# Mutating a nanobody against a RelE/ParE family toxin

The binder covers a patch of loops, flanked by helix and strand residues, on a type II toxin-antitoxin system RelE/ParE family toxin from Cyanophyceae. This surface mixes aromatic and aliphatic side chains with polar and charged ones.

Target sequence: MEKNVEAGELFVEGFNKKCQQLARFPYLGRSYSQFSQNLRGIPLMGYIIFYQVIEDGIEIVRVISGYRNLSDIFQEK

Starting nanobody (VHH): QVQLQESGGGLVQAGGSLRLSCAASGSLDLAVMMGWYRQAPGKEREFVAGIRSRGDTLYADSVKGRFTISRDNDTVYLQMNSLKPEDTAVYYCAALVLVSRYSTEVYEYWGQGTQVTVSS

Co-folded model of the target and the binder:
Amino acid sequence: MEKNVEAGELFVEGFNKKCQQLARFPYLGRSYSQFSQNLRGIPLMGYIIFYQVIEDGIEIVRVISGYRNLSDIFQEK
Amino acid sequence: QVQLQESGGGLVQAGGSLRLSCAASGSLDLAVMMGWYRQAPGKEREFVAGIRSRGDTLYADSVKGRFTISRDNDTVYLQMNSLKPEDTAVYYCAALVLVSRYSTEVYEYWGQGTQVTVSS
């Protein structure tokens, strides 16, 4: 359990850093508009942080493992 | 429409320097970012450096301190110092331009790429 806590802390630190970068550079992430209008994504530690650009910044949509089938995940909506 | 043309690539020994240029034509009034990406064989294209219309810059961790992005009107430059073999890639210039003044969607314009090869 202590090992999993340390890995979770590294992810949270990386997530916060990515969010700070996206606040300044909202279009840094790759477009995923084929799955949802205005959807963008940026990789972090084997995951993809999916977000949308809004007037005053970004809005996090989902955090999904990069090994999953993205078409299946987004078509469920 | 925006057209982008890269130049300045080539072969250089490790530790050397190159300066890439990206000339843009067309309207950049609504450009939110111009920047550089690179793609090595068998790898996904990755972000290298970006510059906003406000002048802010952002660098990938792997190039921070070695590369400098700058902009002079419709030309964007990438000064690459202390080059390493792992910097070998095709370098692409990109411009991200708002669809309209009131949109949060962008058009993505890409150049054809310029090869940078760093020999050990």
């Amino acid at each position: 359990m202590e090992k999993n806590v340390e890995a979770g802390e590294l992810f949270v630190e990386g997530f916060n850093k990515k969010c700070q970068q996206l606040a300044r550079f909202p279009y840094l992430g790759r477009s995923y508009s084929q799955f949802s209008q205005n959807l963008r994504g940026i990789p972090l530690m084997g995951y993809i942080i999916f977000y949308q650009v809004i007037e005053d910044g970004i809005e996090i949509v989902r955090v999904i493992s990069g090994y999953r089938n993205l078409s299946d995940i987004f078509q469920e909506k | 429409q925006v057209q982008l043309q890269e130049s300045g690539g080539g072969l250089v020994q490790a530790g050397g320097s190159l300066r890439l240029s990206c000339a843009a034509s067309g309207s950049l009034d609504l450009a939110v970012m111009m920047g550089w990406y690179r793609q090595a064989p068998g790898k996904e294209r990755e972000f290298v450096a970006g510059i906003r219309s406000r002048g802010d810059t952002l660098y990938a961790d792997s190039v921070k301190g070695r590369f400098t992005i700058s902009r002079d009107n419709d030309t964007v430059y990438l000064q690459m110092n202390s080059l390493k073999p792992e910097d070998t890639a095709v370098y692409y210039c990109a411009a991200l331009v708002l669809v309209s003044r009131y949109s949060t969607e962008v058009y993505e314009y890409w150049g054809q790429g310029t090869q940078v090869t760093v020999s050990s």

Residues are numbered sequentially along each chain, not by an antibody scheme. All structures here are computed, and every verdict rests on a predicted interface score rather than a measured affinity.

In the starting model, binder V32, L96 and V106 lie against target Y27, while binder M33, F47, R52 and L58 together cover target Q21, R24, F25 and L28. Binder T104 reaches target V53 and I54. Salt bridges join binder D61 to target K17 and binder E108 to target R40.

Each design mutates the baseline, meaning the best binder so far.

## 1. I51V and R52K

Together, the CDR2 mutations I51V and R52K are far inferior to the starting nanobody by the score. Binder I51 only grazes target F25, whereas R52 rests on target R24 and F25 and hydrogen-bonds to the R24 backbone. The variant cannot be placed reliably on the target, and the effects of the two mutations cannot be separated. Both are dropped.

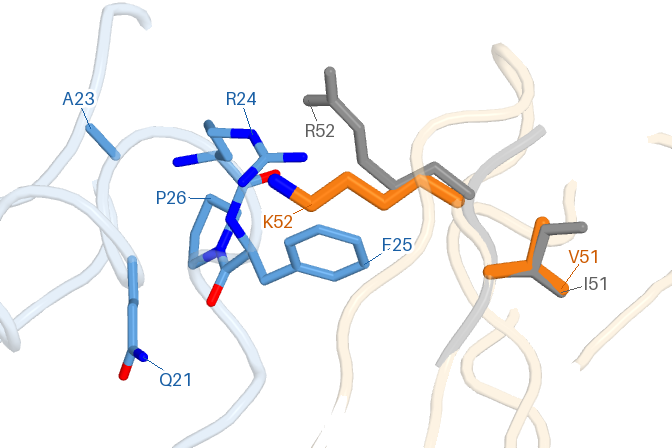
R52K and I51V laid onto the earlier pose, with old side chains in gray, new ones in orange, and target Q21, A23, R24, F25 and P26 in blue. Here and below, any dashes link polar atoms that lie close in one sampled model; some don't hold up in repeat predictions, and the text doesn't count them.

## 2. L98R

L98R, in CDR3, leaves the score about level. The leucine has only marginal contact with target Y27. The arginine hydrogen-bonds to it, and binder T104 gains a hydrogen bond to target N38. Such bonds may only repay the cost of taking polar groups out of water. The baseline keeps L98.

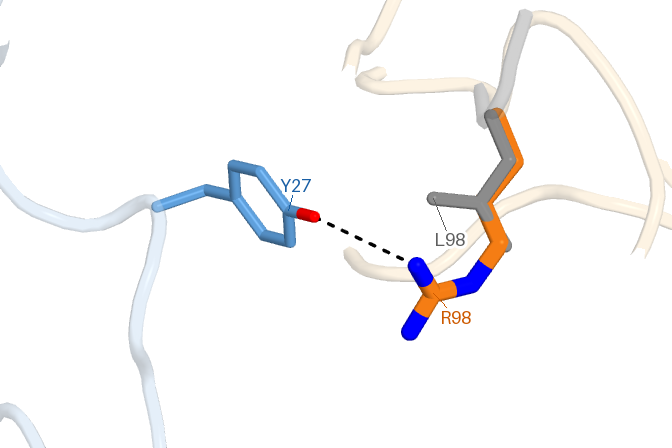
L98R beside target Y27.

## 3. R52T

R52T is predicted to diminish binding sharply. With the long arginine gone from target R24 and F25, the model finds no dependable pose. This suggests that the starting nanobody, with its other contacts as they stand, relies on R52. The baseline is unchanged.

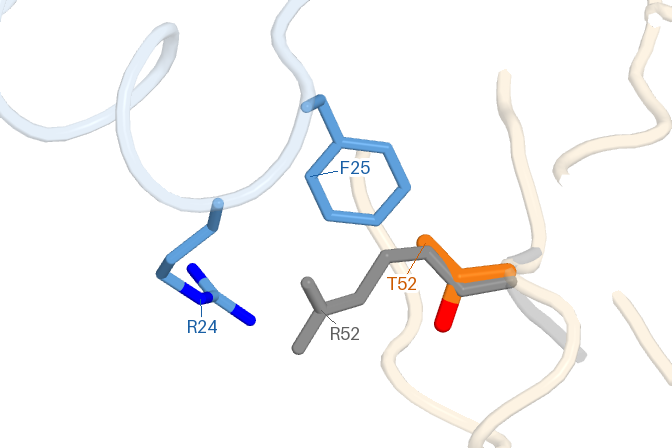
R52T laid onto the earlier pose, next to target R24 and F25.

## 4. L96F

With L96F in CDR3, the design is superior by the score. Both leucine and phenylalanine sit against target Y27, so the contacts alone do not explain the gain. One possibility is that the new nonpolar side chain fits the tyrosine ring more snugly. F96 enters the baseline.

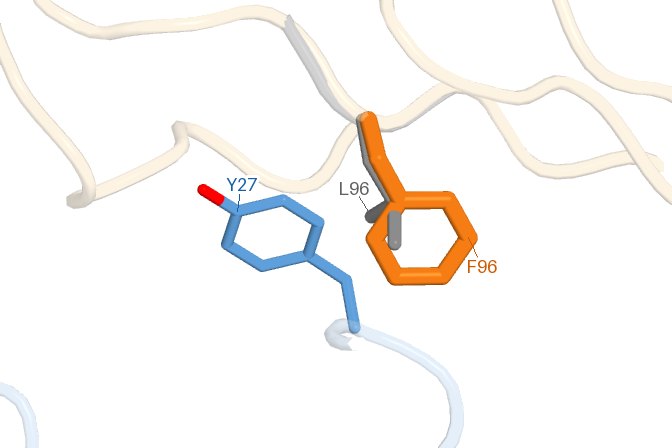
L96F and target Y27.

## 5. V106F

A large drop in predicted binding follows V106F. This CDR3 valine also lies against target Y27, but phenylalanine here leaves the complex without a trustworthy pose. The space that holds a compact valine may be too tight for a ring. V106 stays.

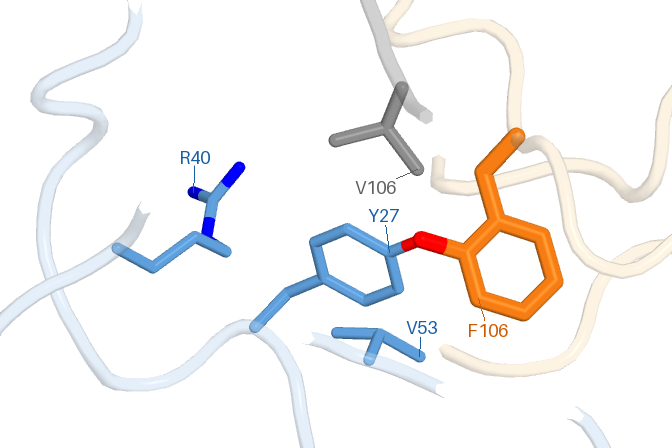
V106F among target Y27, R40 and V53.

## 6. M33Q and L58Q

Combining M33Q in CDR1 with L58Q in CDR2 gives a design that is far inferior by the score. Binder Q33 keeps the methionine's contact with target F25 and adds target Y27. Binder L58 spans target Q21, F25 and L28, but Q58 retains only F25, and the salt bridge from binder D61 to target K17 disappears.

Losing leucine's broad nonpolar contact is a plausible cause, although neither mutation is tested alone. The pair is discarded.

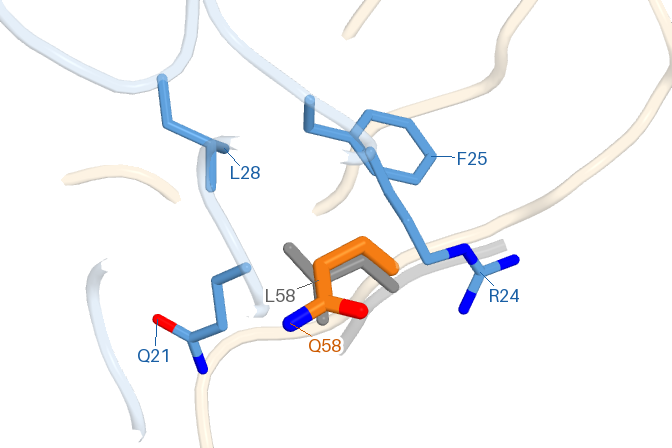
L58Q with target Q21, R24, F25 and L28.

## 7. F96I

F96I makes little difference to the score. Isoleucine still touches target Y27, while binder T104 loses its hydrogen bond to the backbone of target V53. Position 96 apparently does not require an aromatic ring, though the contacts do not show why isoleucine matches phenylalanine when leucine falls short. The baseline retains F96.

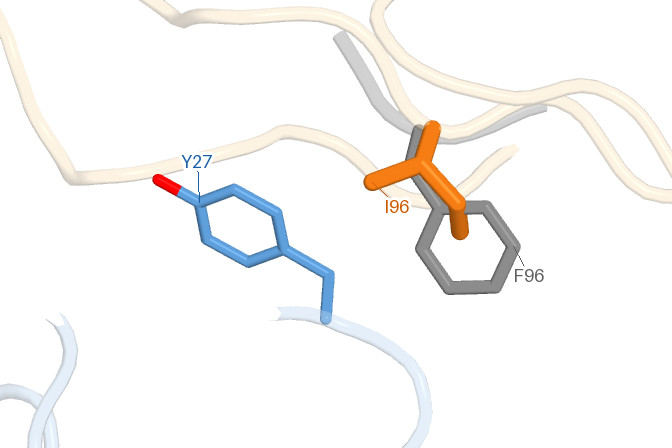
F96I next to target Y27.

## 8. V106Y

By the score, V106Y is far inferior to the baseline. The valine's contact with target Y27 gives way to a complex that cannot be modelled with confidence. Tyrosine's hydroxyl does not rescue what phenylalanine lost, which points to their shared bulk as the likely problem. The mutation is not kept.

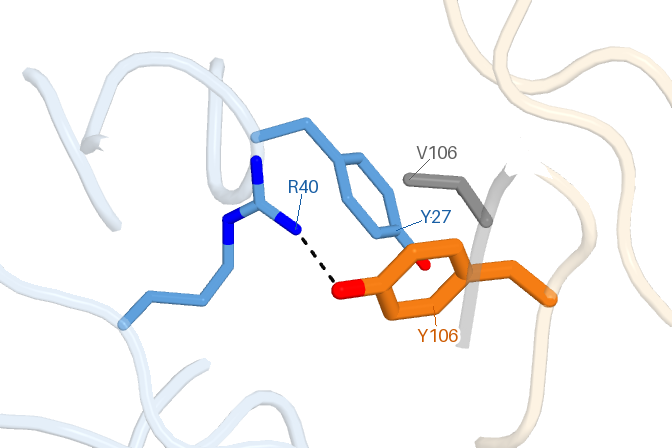
V106Y near target Y27 and R40.

## 9. M33Q and T104V

M33Q, now paired with T104V in CDR3, is predicted to boost binding. Where binder M33 contacts target F25, Q33 touches both F25 and Y27 and hydrogen-bonds to the Y27 backbone. Binder V104 gives up the threonine's hydrogen bonds to target N38 and the V53 backbone. It keeps its own backbone bond to target Y27 and still nestles against target V53 and I54.

Glutamine offers an amide to the target's main chain, and valine replaces a hydroxyl with a methyl beside two nonpolar residues. Either could account for the gain, and both join the baseline. The result also makes L58Q the likelier liability in design 6.

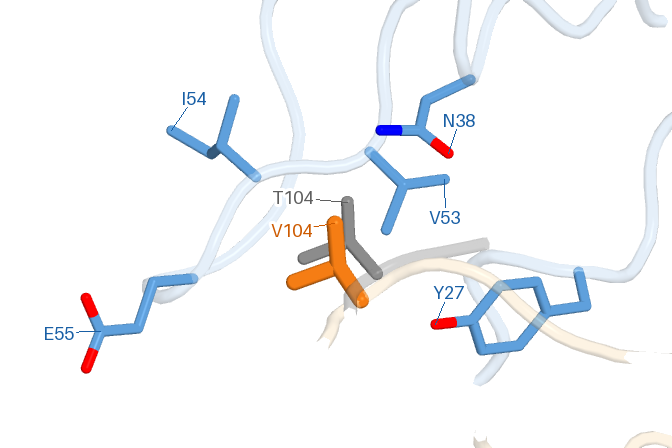
T104V with target Y27, N38, V53, I54 and E55.

## 10. E105S and E108N

The CDR3 pair E105S and E108N is predicted to diminish binding greatly. In the baseline, binder E105 merely brushes target Q37 and N38, while E108 forms a salt bridge with target R40. Binder S105 now hydrogen-bonds to target N38, and N108 to target R40. The pose shifts, however, and binder T57 loses its backbone hydrogen bond to target R24.

A neutral hydrogen bond may be a poor substitute for the charge pair, although both glutamates change at once. The baseline keeps them.

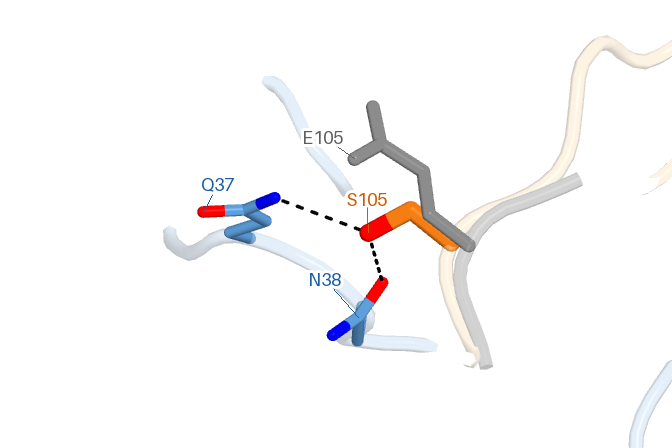
E105S beside target Q37 and N38.

## 11. V106F

Repeated on the baseline that carries Q33 and V104, V106F is again far inferior by the score. Valine sits against target Y27, and phenylalanine yields no credible pose. The apparent size limit persists in this background, so V106 remains.

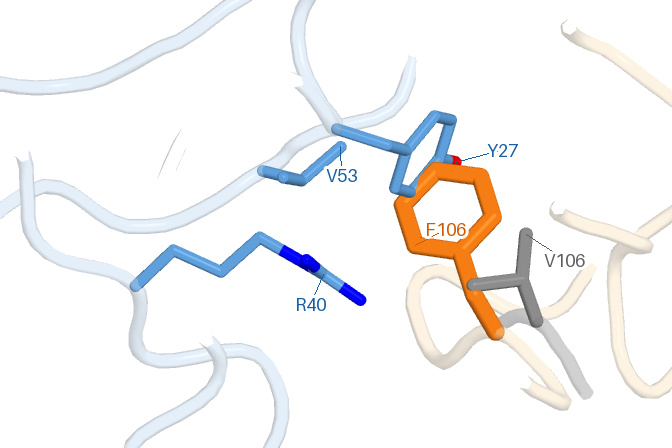
V106F laid onto the earlier pose, with target Y27, R40 and V53.

## 12. F96S

F96S proves inferior by the score. Serine still reaches target Y27, but the salt bridge between binder D56 and target R24 is lost. Since phenylalanine and isoleucine perform alike here, a small polar side chain probably offers the tyrosine too little nonpolar surface. F96 is retained.

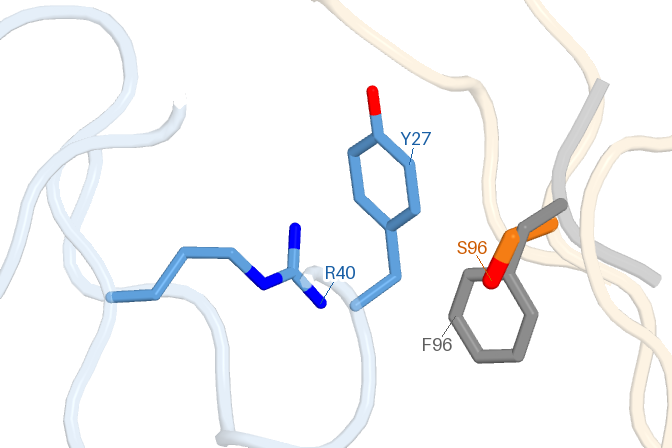
F96S with target Y27 and R40.

## 13. D56E and E108V

Predicted binding falls steeply with D56E in CDR2 and E108V in CDR3. The baseline has salt bridges from binder D56 to target R24 and from binder E108 to target R40, while the variant has no reliable placement. D56E keeps its charge on a longer side chain, and E108V removes the charge altogether. Together with design 10, this hints that the acid at 108 matters, without isolating it. Neither mutation is carried forward.

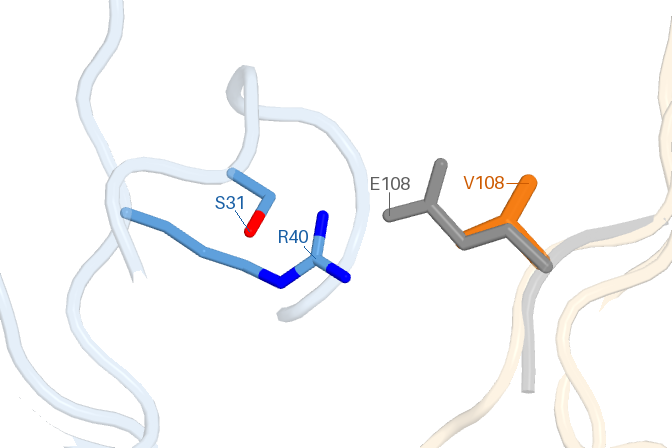
E108V laid onto the earlier pose, near target S31 and R40.

## 14. R52T

On the current baseline, R52T is superior by the score. Binder R52 hydrogen-bonds to the backbone of target R24, but it also holds its positive charge close to that arginine. T52 keeps only the contact with target F25, so relief of charge repulsion may outweigh the lost bond.

The same mutation fares very poorly in design 3, which lacks Q33, F96 and V104. Those residues may now hold the interface well enough to make the arginine's contacts dispensable. T52 becomes part of the baseline.

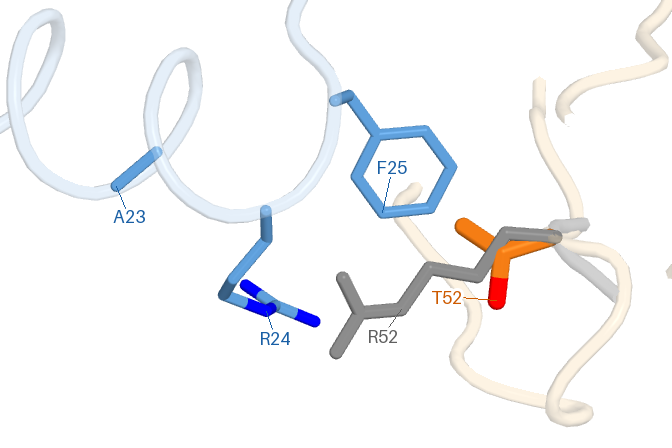
R52T beside target A23, R24 and F25.

## 15. G50F and T52V

G50F and T52V, both in CDR2, are predicted to diminish binding severely. Binder G50 scarcely reaches target F25 and T52 rests against it, but the variant's pose is too uncertain to interpret. A ring in place of glycine could crowd the site, or the threonine hydroxyl could matter in a way the contacts do not show. The baseline stands.

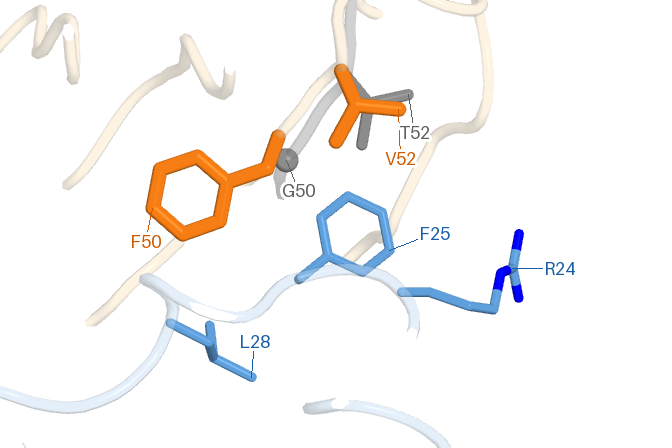
T52V and G50F with target R24, F25 and L28.

## 16. L58G and F96Y

The design with L58G and F96Y is inferior by the score. Binder Y96 stays against target Y27, as F96 does. Binder G58 only skims target F25, where leucine covers target Q21, F25 and L28. The missing leucine is the more visible loss and echoes design 6, but a cost from the tyrosine cannot be excluded. Both mutations are set aside.

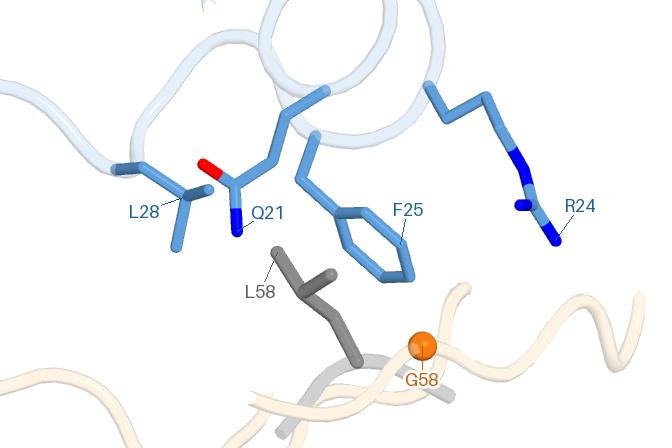
L58G with target Q21, R24, F25 and L28.

## The resulting nanobody

The best overall is design 14, which carries M33Q, R52T, L96F and T104V. It is far superior to the starting nanobody by the score, and its interface is predicted with moderate confidence.

Final sequence: QVQLQESGGGLVQAGGSLRLSCAASGSLDLAVQMGWYRQAPGKEREFVAGITSRGDTLYADSVKGRFTISRDNDTVYLQMNSLKPEDTAVYYCAAFVLVSRYSVEVYEYWGQGTQVTVSS

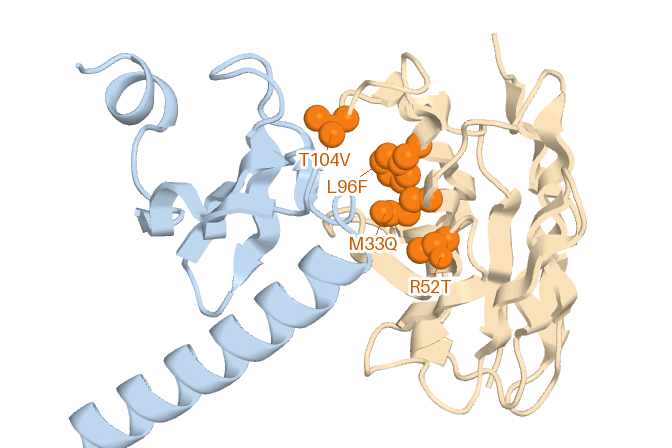
The whole final complex, with the target in pale blue, the binder in pale orange, and side chains that differ from the start as orange spheres.

## What this target wants from a binder

The predictions favor a binder that surrounds target Y27. Binder V32, F96 and V106 supply nonpolar contacts, Q33 bonds to the tyrosine's backbone, and V104 adds a bond from its own backbone while touching target V53 and I54. Position 96 does best with phenylalanine or isoleucine, and position 106 with compact valine. Q33 and V104 are supported only as a pair.

Around target F25 and L28, the favored model keeps nonpolar F47 and L58 on the binder. Neutral threonine is preferred at binder position 52, near target R24, but only in the background containing Q33, F96 and V104. Acidic binder residues D56, D61 and E108 pair with target R24, K17 and R40, respectively.

The predictions argue against aromatic rings at 106 and serine at 96. Less directly, paired mutations warn against replacing L58, removing the charge at 108 or adding bulk at 50. An extra hydrogen bond is not, by itself, enough to improve predicted binding.